# Designing a nanobody against MerD

The target is the HTH merR-type domain of the transcriptional regulator MerD from Pseudomonas aeruginosa.

Target sequence: AYPVSRLALDAGVSVHIVRDYLLRGLLRPVACTPGGYGLFDDAALQRLCFVRAAFEAGIGLDALARLCRA

Starting nanobody (VHH): EVQLVESGGGLVKPGGSLRLSCAASGFTDSTLLEAWFRQAPGKEREFVSAISDKDIIAYADSVKGRFTISRDNAKNSLYLQMNSLRAEDTAVYYCARLVRVRIGGGLGAVFYWGQGTLVTVSS

The predicted pose of the binder on its target:
Amino acid sequence: AYPVSRLALDAGVSVHIVRDYLLRGLLRPVACTPGGYGLFDDAALQRLCFVRAAFEAGIGLDALARLCRA
Amino acid sequence: EVQLVESGGGLVKPGGSLRLSCAASGFTDSTLLEAWFRQAPGKEREFVSAISDKDIIAYADSVKGRFTISRDNAKNSLYLQMNSLRAEDTAVYYCARLVRVRIGGGLGAVFYWGQGTLVTVSS
Repeated sequence: AYPVSRLALDAGVSVHIVRDYLLRGLLRPVACTPGGYGLFDDAALQRLCFVRAAFEAGIGLDALARLCRA
Repeated sequence: EVQLVESGGGLVKPGGSLRLSCAASGFTDSTLLEAWFRQAPGKEREFVSAISDKDIIAYADSVKGRFTISRDNAKNSLYLQMNSLRAEDTAVYYCARLVRVRIGGGLGAVFYWGQGTLVTVSS
């Protein structure tokens, strides 16, 4: 598990974009530190890459949120 | 090489129906999403419908209740049944596939696009 900064770096996006997706419910951390910071894993990275590509292609928030439900 | 080939477009009167097909070939990487998009003259490409690798389906609000996406994995084909067609549905319809890829040793996802098939809804 790793912090949001590494997730953003590995996905090639700004931390701002990752935080926006978190607020929209398109991403979830796998755990939180005692300080309240989110931790992420490779499944989160995969989802971020999926969400980024789909959103850039023009898939709207409601459709994308539905497609991301496990 | 990967290929997506749409078919089934044509001219239809308002209220009519068409069924679009998309044949896929050459894909060896994991497909995350199969989708239909459309682009009307002078407009940006817009999302129509998608089906995920877990069979979860989404539609754009403008087509809900009128269009149905489906997939036949045995034929490696994606379909769009379009009913109750309206003039505003006139567009080139594109089949698209979102595929997991490795870029520079890292994870990524890229869309592949077909050539498009023209649907014209006119009196």

The target site is mostly helical, with a nonpolar patch formed by Phe50, Ala53, Ala54, Ala57, Ile59, Ala63 and Leu67, and polar neighbours such as Gln46 and Arg66. The nanobody meets it with its binding loops (CDR1, CDR2 and CDR3) and framework residues Phe37 and Phe47. Numbering is sequential along each chain and follows no antibody scheme.

All structures and binding effects are computed by a model, not measured. Each candidate adds swaps to the reference, the best design so far.

## 1. L33I and I56Q

Problem: What follows from L33I in CDR1 and I56Q in CDR2?

Solution: Predicted binding is about the same, and the reference stays. Binder Ile33 keeps target Phe50 but loses Leu67, while binder Gln56 trades target Arg66 for Leu67 and Arg69. Binder Ala58 picks up that arginine, so gains may offset losses.

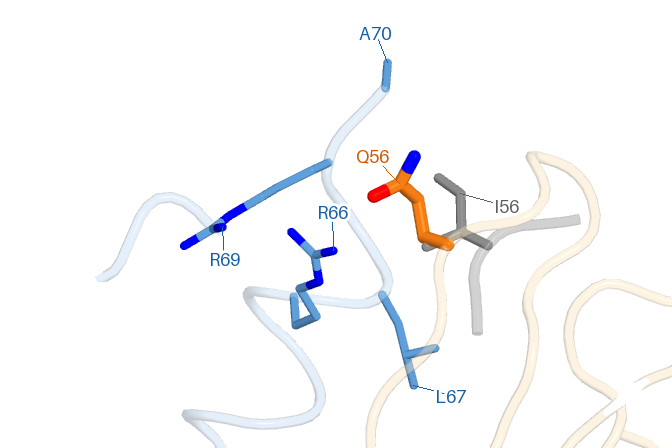
I56Q beside target Arg66, Leu67, Arg69 and Ala70, with the old side chain gray, the new one orange and target residues blue. Only one of the repeated predictions is pictured each time, with dashes for its possible hydrogen bonds; only those that persist from model to model count as bonds in the text.

## 2. E34Q, R100N, L107P and G108H

Problem: How does E34Q in CDR1 fare with R100N, L107P and G108H in CDR3?

Solution: The set is predicted to be tolerated, but is not kept. Binder Asn100 hydrogen-bonds to target Gln46 as arginine does, so this bond needs no charge. Binder Pro107 retains target Leu45 but not Gln46, and the other new side chains find no lasting partner.

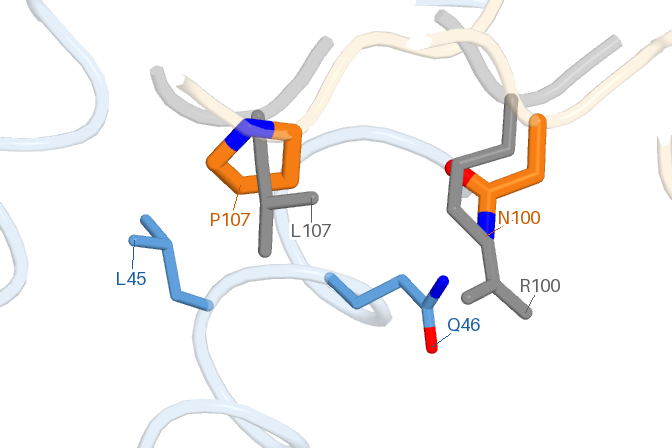
L107P and R100N beside target Leu45 and Gln46.

## 3. A50W, R100W, A109I and F111W

Problem: What happens with A50W in CDR2 plus R100W, A109I and F111W in CDR3?

Solution: Predicted affinity decreases sharply, and the swaps are dropped. The binder cannot be placed reliably, so its new contacts are unknown. In the reference, binder Ala50 grazes target Leu67, and binder Ala109 grazes target Cys49, Phe50 and Ala53. Larger side chains may crowd these spots, but no single swap can be blamed.

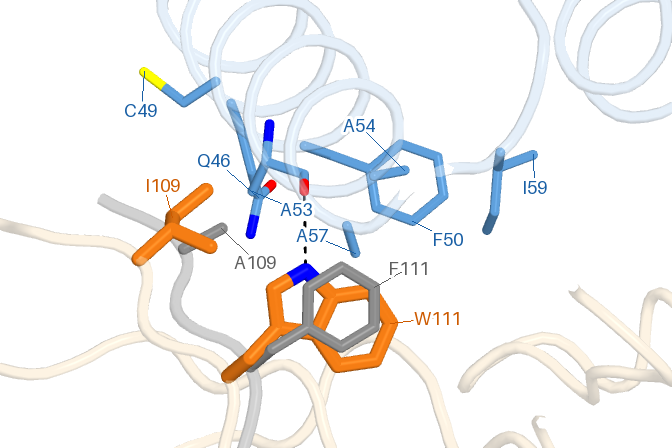
F111W and A109I with target residues including Cys49, Phe50, Ala53 and Ala57.

## 4. L107P and F111W

Problem: What do L107P and F111W do as a pair in CDR3?

Solution: The modelled interaction gets slightly stronger, making this the reference. Binder Pro107 preserves leucine's contacts with target Leu45 and Gln46. Binder Trp111 still covers target Ala53, Ala54 and Ala57, and now reaches Ile59. It also hydrogen-bonds to the target's Ala53 backbone. Tryptophan's larger ring and NH donor, which phenylalanine lacks, may explain the gain, though neither swap is tested alone.

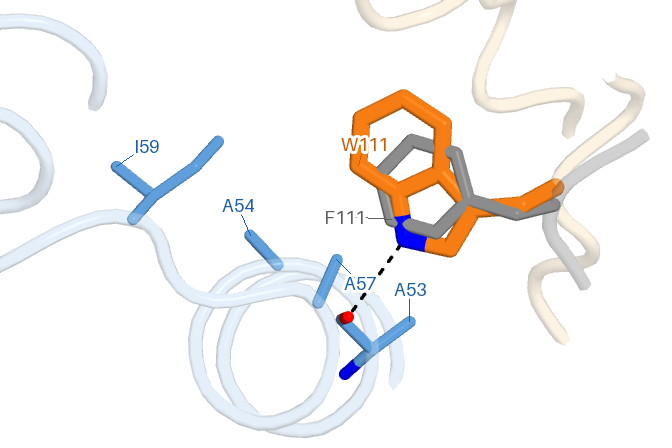
F111W beside target Ala53, Ala54, Ala57 and Ile59.

## 5. E34Q and S52T

Problem: How does E34Q in CDR1 combine with S52T in CDR2?

Solution: Predicted affinity hardly moves, so the reference stands. Threonine's extra methyl lets binder Thr52 rest against target Leu67, which serine only brushes. However, binder Trp111 loses target Ala54, and binder position 34 stays unengaged.

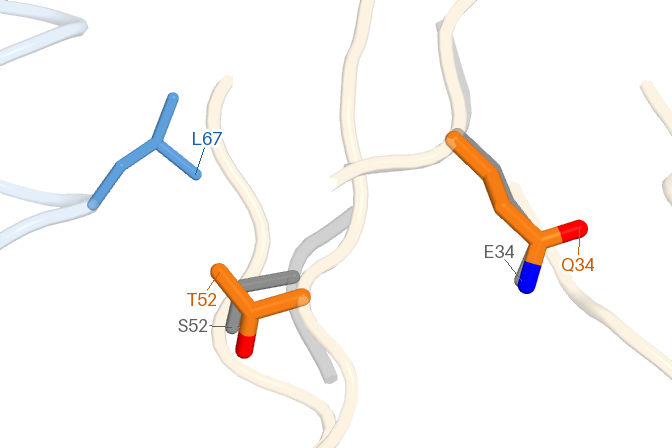
S52T and E34Q with target Leu67.

## 6. I57R and P107I

Problem: What comes of I57R in CDR2 and P107I in CDR3?

Solution: The candidate is roughly level by the score and is set aside. Binder position 57 bonds to target Arg66 through its own backbone, which probably explains why its side chain can vary. Binder Ile107 keeps target Leu45 but gives up Gln46.

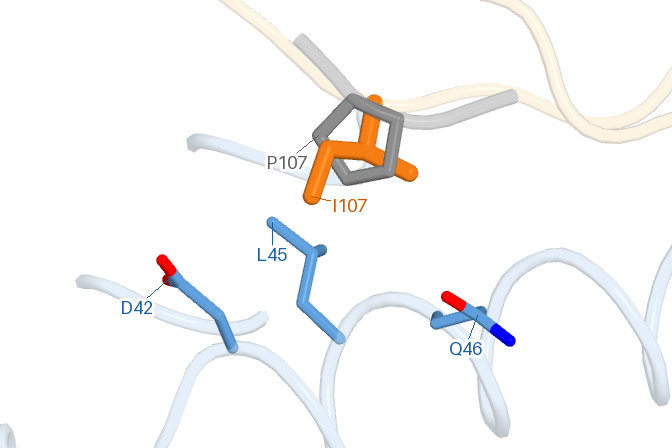
P107I beside target Asp42, Leu45 and Gln46.

## 7. S30R, K54A, V101I and G106L

Problem: What is the effect of S30R in CDR1, K54A in CDR2, and V101I and G106L in CDR3?

Solution: Predicted binding is slightly stronger, and all four carry forward. Binder Leu106 supplies a side chain where glycine has none and reaches target Asp10, while binder Ala54 loses lysine's contact with target Ala70. Binder Arg30 and Ile101 have no stable partners. The added surface at 106 is a plausible but unproven cause.

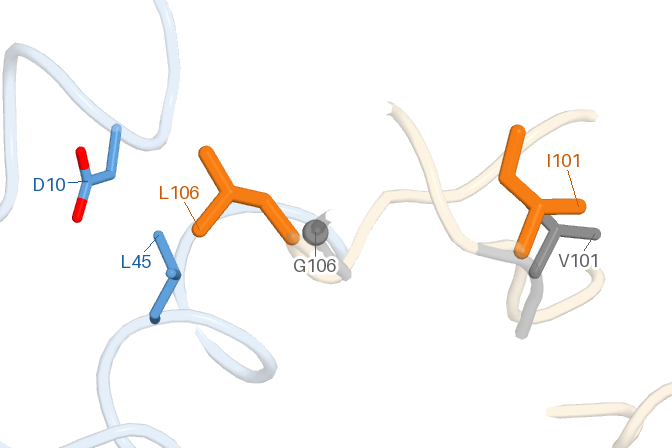
G106L and V101I with target Asp10 and Leu45.

## 8. I56W and I57W

Problem: How do adjacent tryptophans, I56W and I57W, fare in CDR2?

Solution: The modelled interaction is essentially unchanged, and neither is kept. Binder Trp56 keeps target Leu67 and trades Arg66 for Arg69, also bonding to the latter's backbone. Binder Trp57 retains the backbone bond to target Arg66. This region seems to accept bulk without rewarding it.

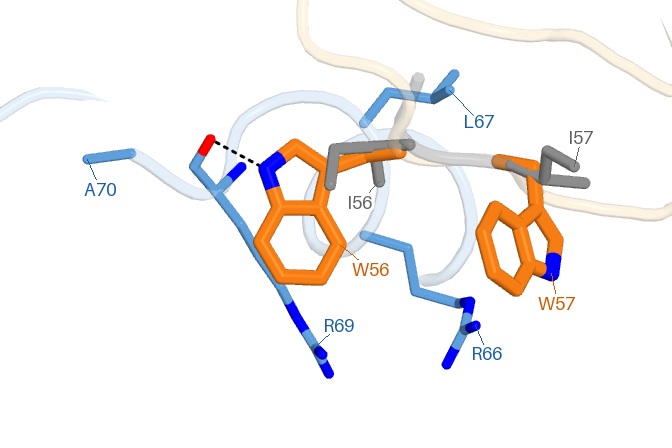
I56W and I57W beside target Arg66, Leu67, Arg69 and Ala70.

## 9. S52T and R100L

Problem: What happens when S52T in CDR2 accompanies R100L in CDR3?

Solution: Predicted affinity increases slightly, giving a new reference. Binder Thr52 settles against target Leu67. Binder Leu100 still lies against target Gln46 but loses the hydrogen bond, and binder Arg102 gains a salt bridge to target Asp42. Since S52T brings no gain in candidate 5, R100L or the combination may be responsible.

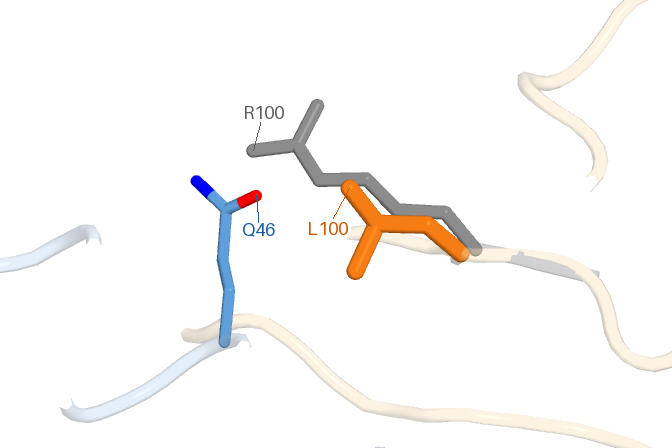
R100L beside target Gln46.

## 10. D29G and D55G

Problem: What follows from removing negative charges with D29G in CDR1 and D55G in CDR2?

Solution: The pair is predicted to be neutral, leaving the reference in place. Neither position engages the target consistently, before or after.

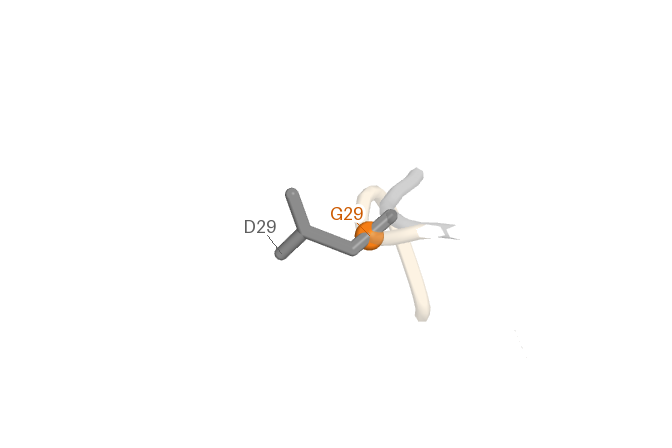
D29G, with no target residue near enough to draw.

## 11. R102L and L106T

Problem: How does the design respond to R102L and L106T in CDR3?

Solution: Predicted binding holds about steady, and the reference remains. The salt bridge to target Asp42 disappears, and binder Thr106 only skims target Asp10. Either these contacts matter little, or a new one between binder Ile56 and target Ala70 compensates.

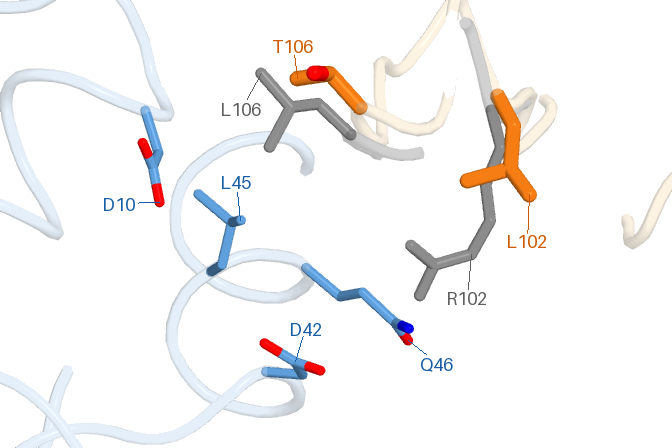
L106T and R102L with target Asp10, Asp42, Leu45 and Gln46.

## 12. A58Y and P107H

Problem: What do the aromatic swaps A58Y in CDR2 and P107H in CDR3 do?

Solution: They are predicted to be damaging and are discarded. Binder Tyr58 adds a hydrogen bond to target Asp62 and contact with Arg66, but binder His107 loses target Gln46. Binder Phe47, Arg102 and Leu106 also part from target Ala63, Asp42 and Asp10, respectively. The larger rings may shift the binder, costing more than they add locally.

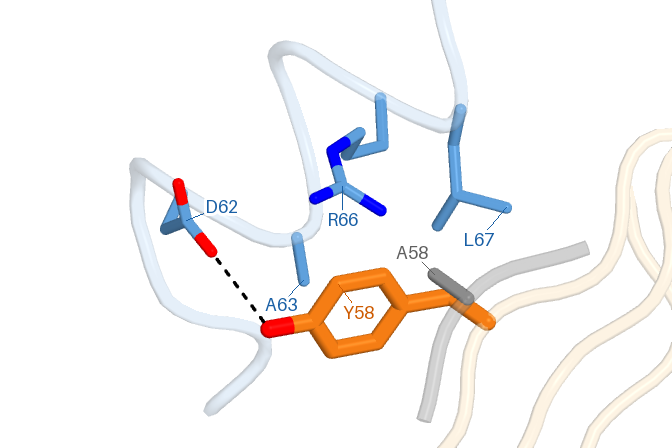
A58Y beside target Asp62, Ala63, Arg66 and Leu67.

## 13. D29F, T31I, T52I and W111F

Problem: What results from D29F and T31I in CDR1, T52I in CDR2 and W111F in CDR3?

Solution: The candidate is comparable by the score and is not adopted. Binder Phe111 loses target Ala53, hydrogen bond included, and Ile59, but regains Ala54. Binder Ile52 reaches target Phe50 as well as Leu67, perhaps compensating. The new CDR1 side chains form no lasting contacts.

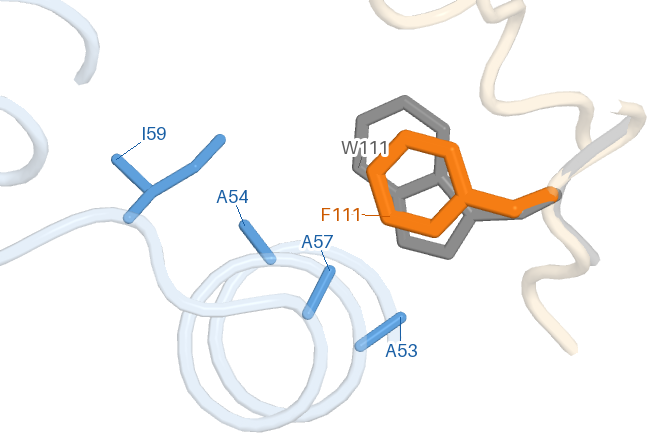
W111F beside target Ala53, Ala54, Ala57 and Ile59.

## 14. D55G and G108H

Problem: How does D55G in CDR2 fare alongside G108H in CDR3?

Solution: Predicted binding is stronger, and this becomes the reference. The contacts do not explain why: neither new residue holds the target, and binder Gly108's faint touch on target Cys49 is gone. Binder Arg30 gains a hydrogen bond to target Gln46, but also does so in candidates 12 and 13, which bring no improvement. Both swaps appear in earlier neutral candidates, so context may matter.

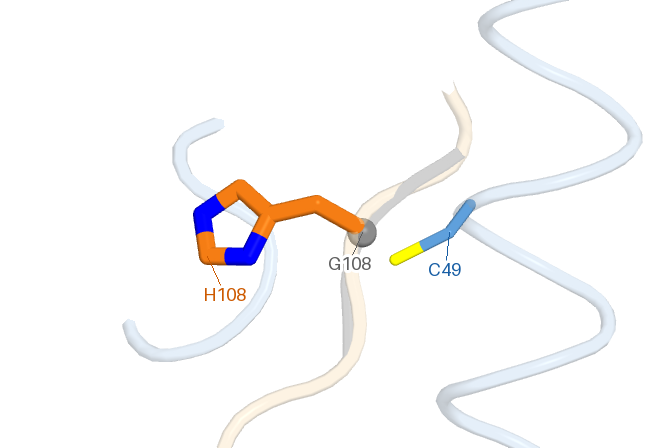
G108H with target Cys49.

## 15. R30T and Y59L

Problem: What changes with R30T in CDR1 and Y59L in CDR2?

Solution: Predicted affinity is much the same, so the reference stays. Binder Thr30 loses the bond to target Gln46, and binder position 59 remains unengaged. Target Arg66 loses binder Ile56 and Ile57 and comes near the like-charged binder Lys64. These changes look unfavorable, and the contacts do not explain the tie.

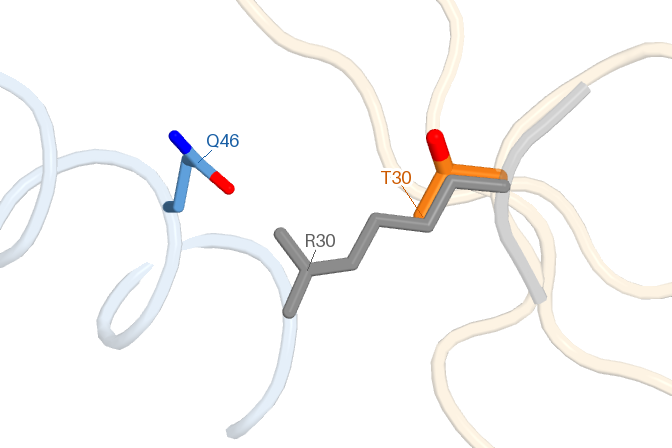
R30T with target Gln46.

## The final design

Candidate 14 is the best overall, far superior to the start by the score. It carries S30R, S52T, K54A, D55G, R100L, V101I, G106L, L107P, G108H and F111W.

Final sequence: EVQLVESGGGLVKPGGSLRLSCAASGFTDRTLLEAWFRQAPGKEREFVSAITDAGIIAYADSVKGRFTISRDNAKNSLYLQMNSLRAEDTAVYYCARLVLIRIGGLPHAVWYWGQGTLVTVSS

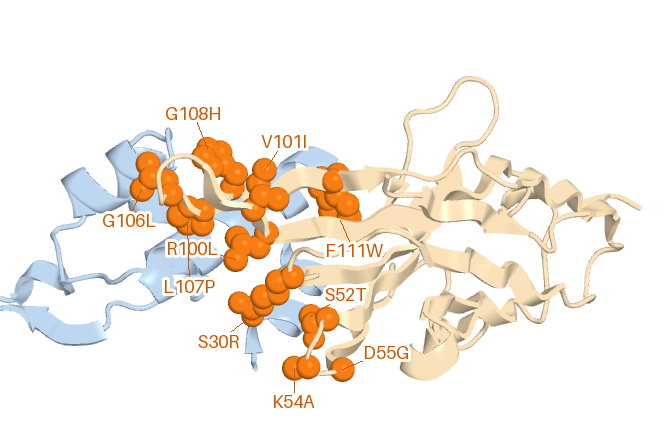
The final complex, with the target pale blue, the binder pale orange and side chains that differ from the start as orange spheres.

## What this target wants

The predictions favor a largely nonpolar binding face. Binder Leu32, Leu33 and Leu98 cover target Phe50, binder Phe37 and Phe47 meet target Ile59, and the small binder residues Ala50, Thr52 and Ala58 fit against target Leu67. Several of these are never varied, so their importance is inferred from structure.

In CDR3, the predictions favor an aromatic residue at 111 over the target's alanines, with tryptophan adding a bond to the backbone. Leucines at 100 and 106 and proline at 107 suit the surface around target Gln46, Asp10 and Leu45. Binder positions 56 and 57 accept varied side chains, and individual hydrogen bonds and salt bridges appear dispensable.

The predictions disfavor combinations that put bulky residues in place of binder Ala50, Ala58 or Ala109. These swaps are never isolated, but keeping those positions small is the cautious choice.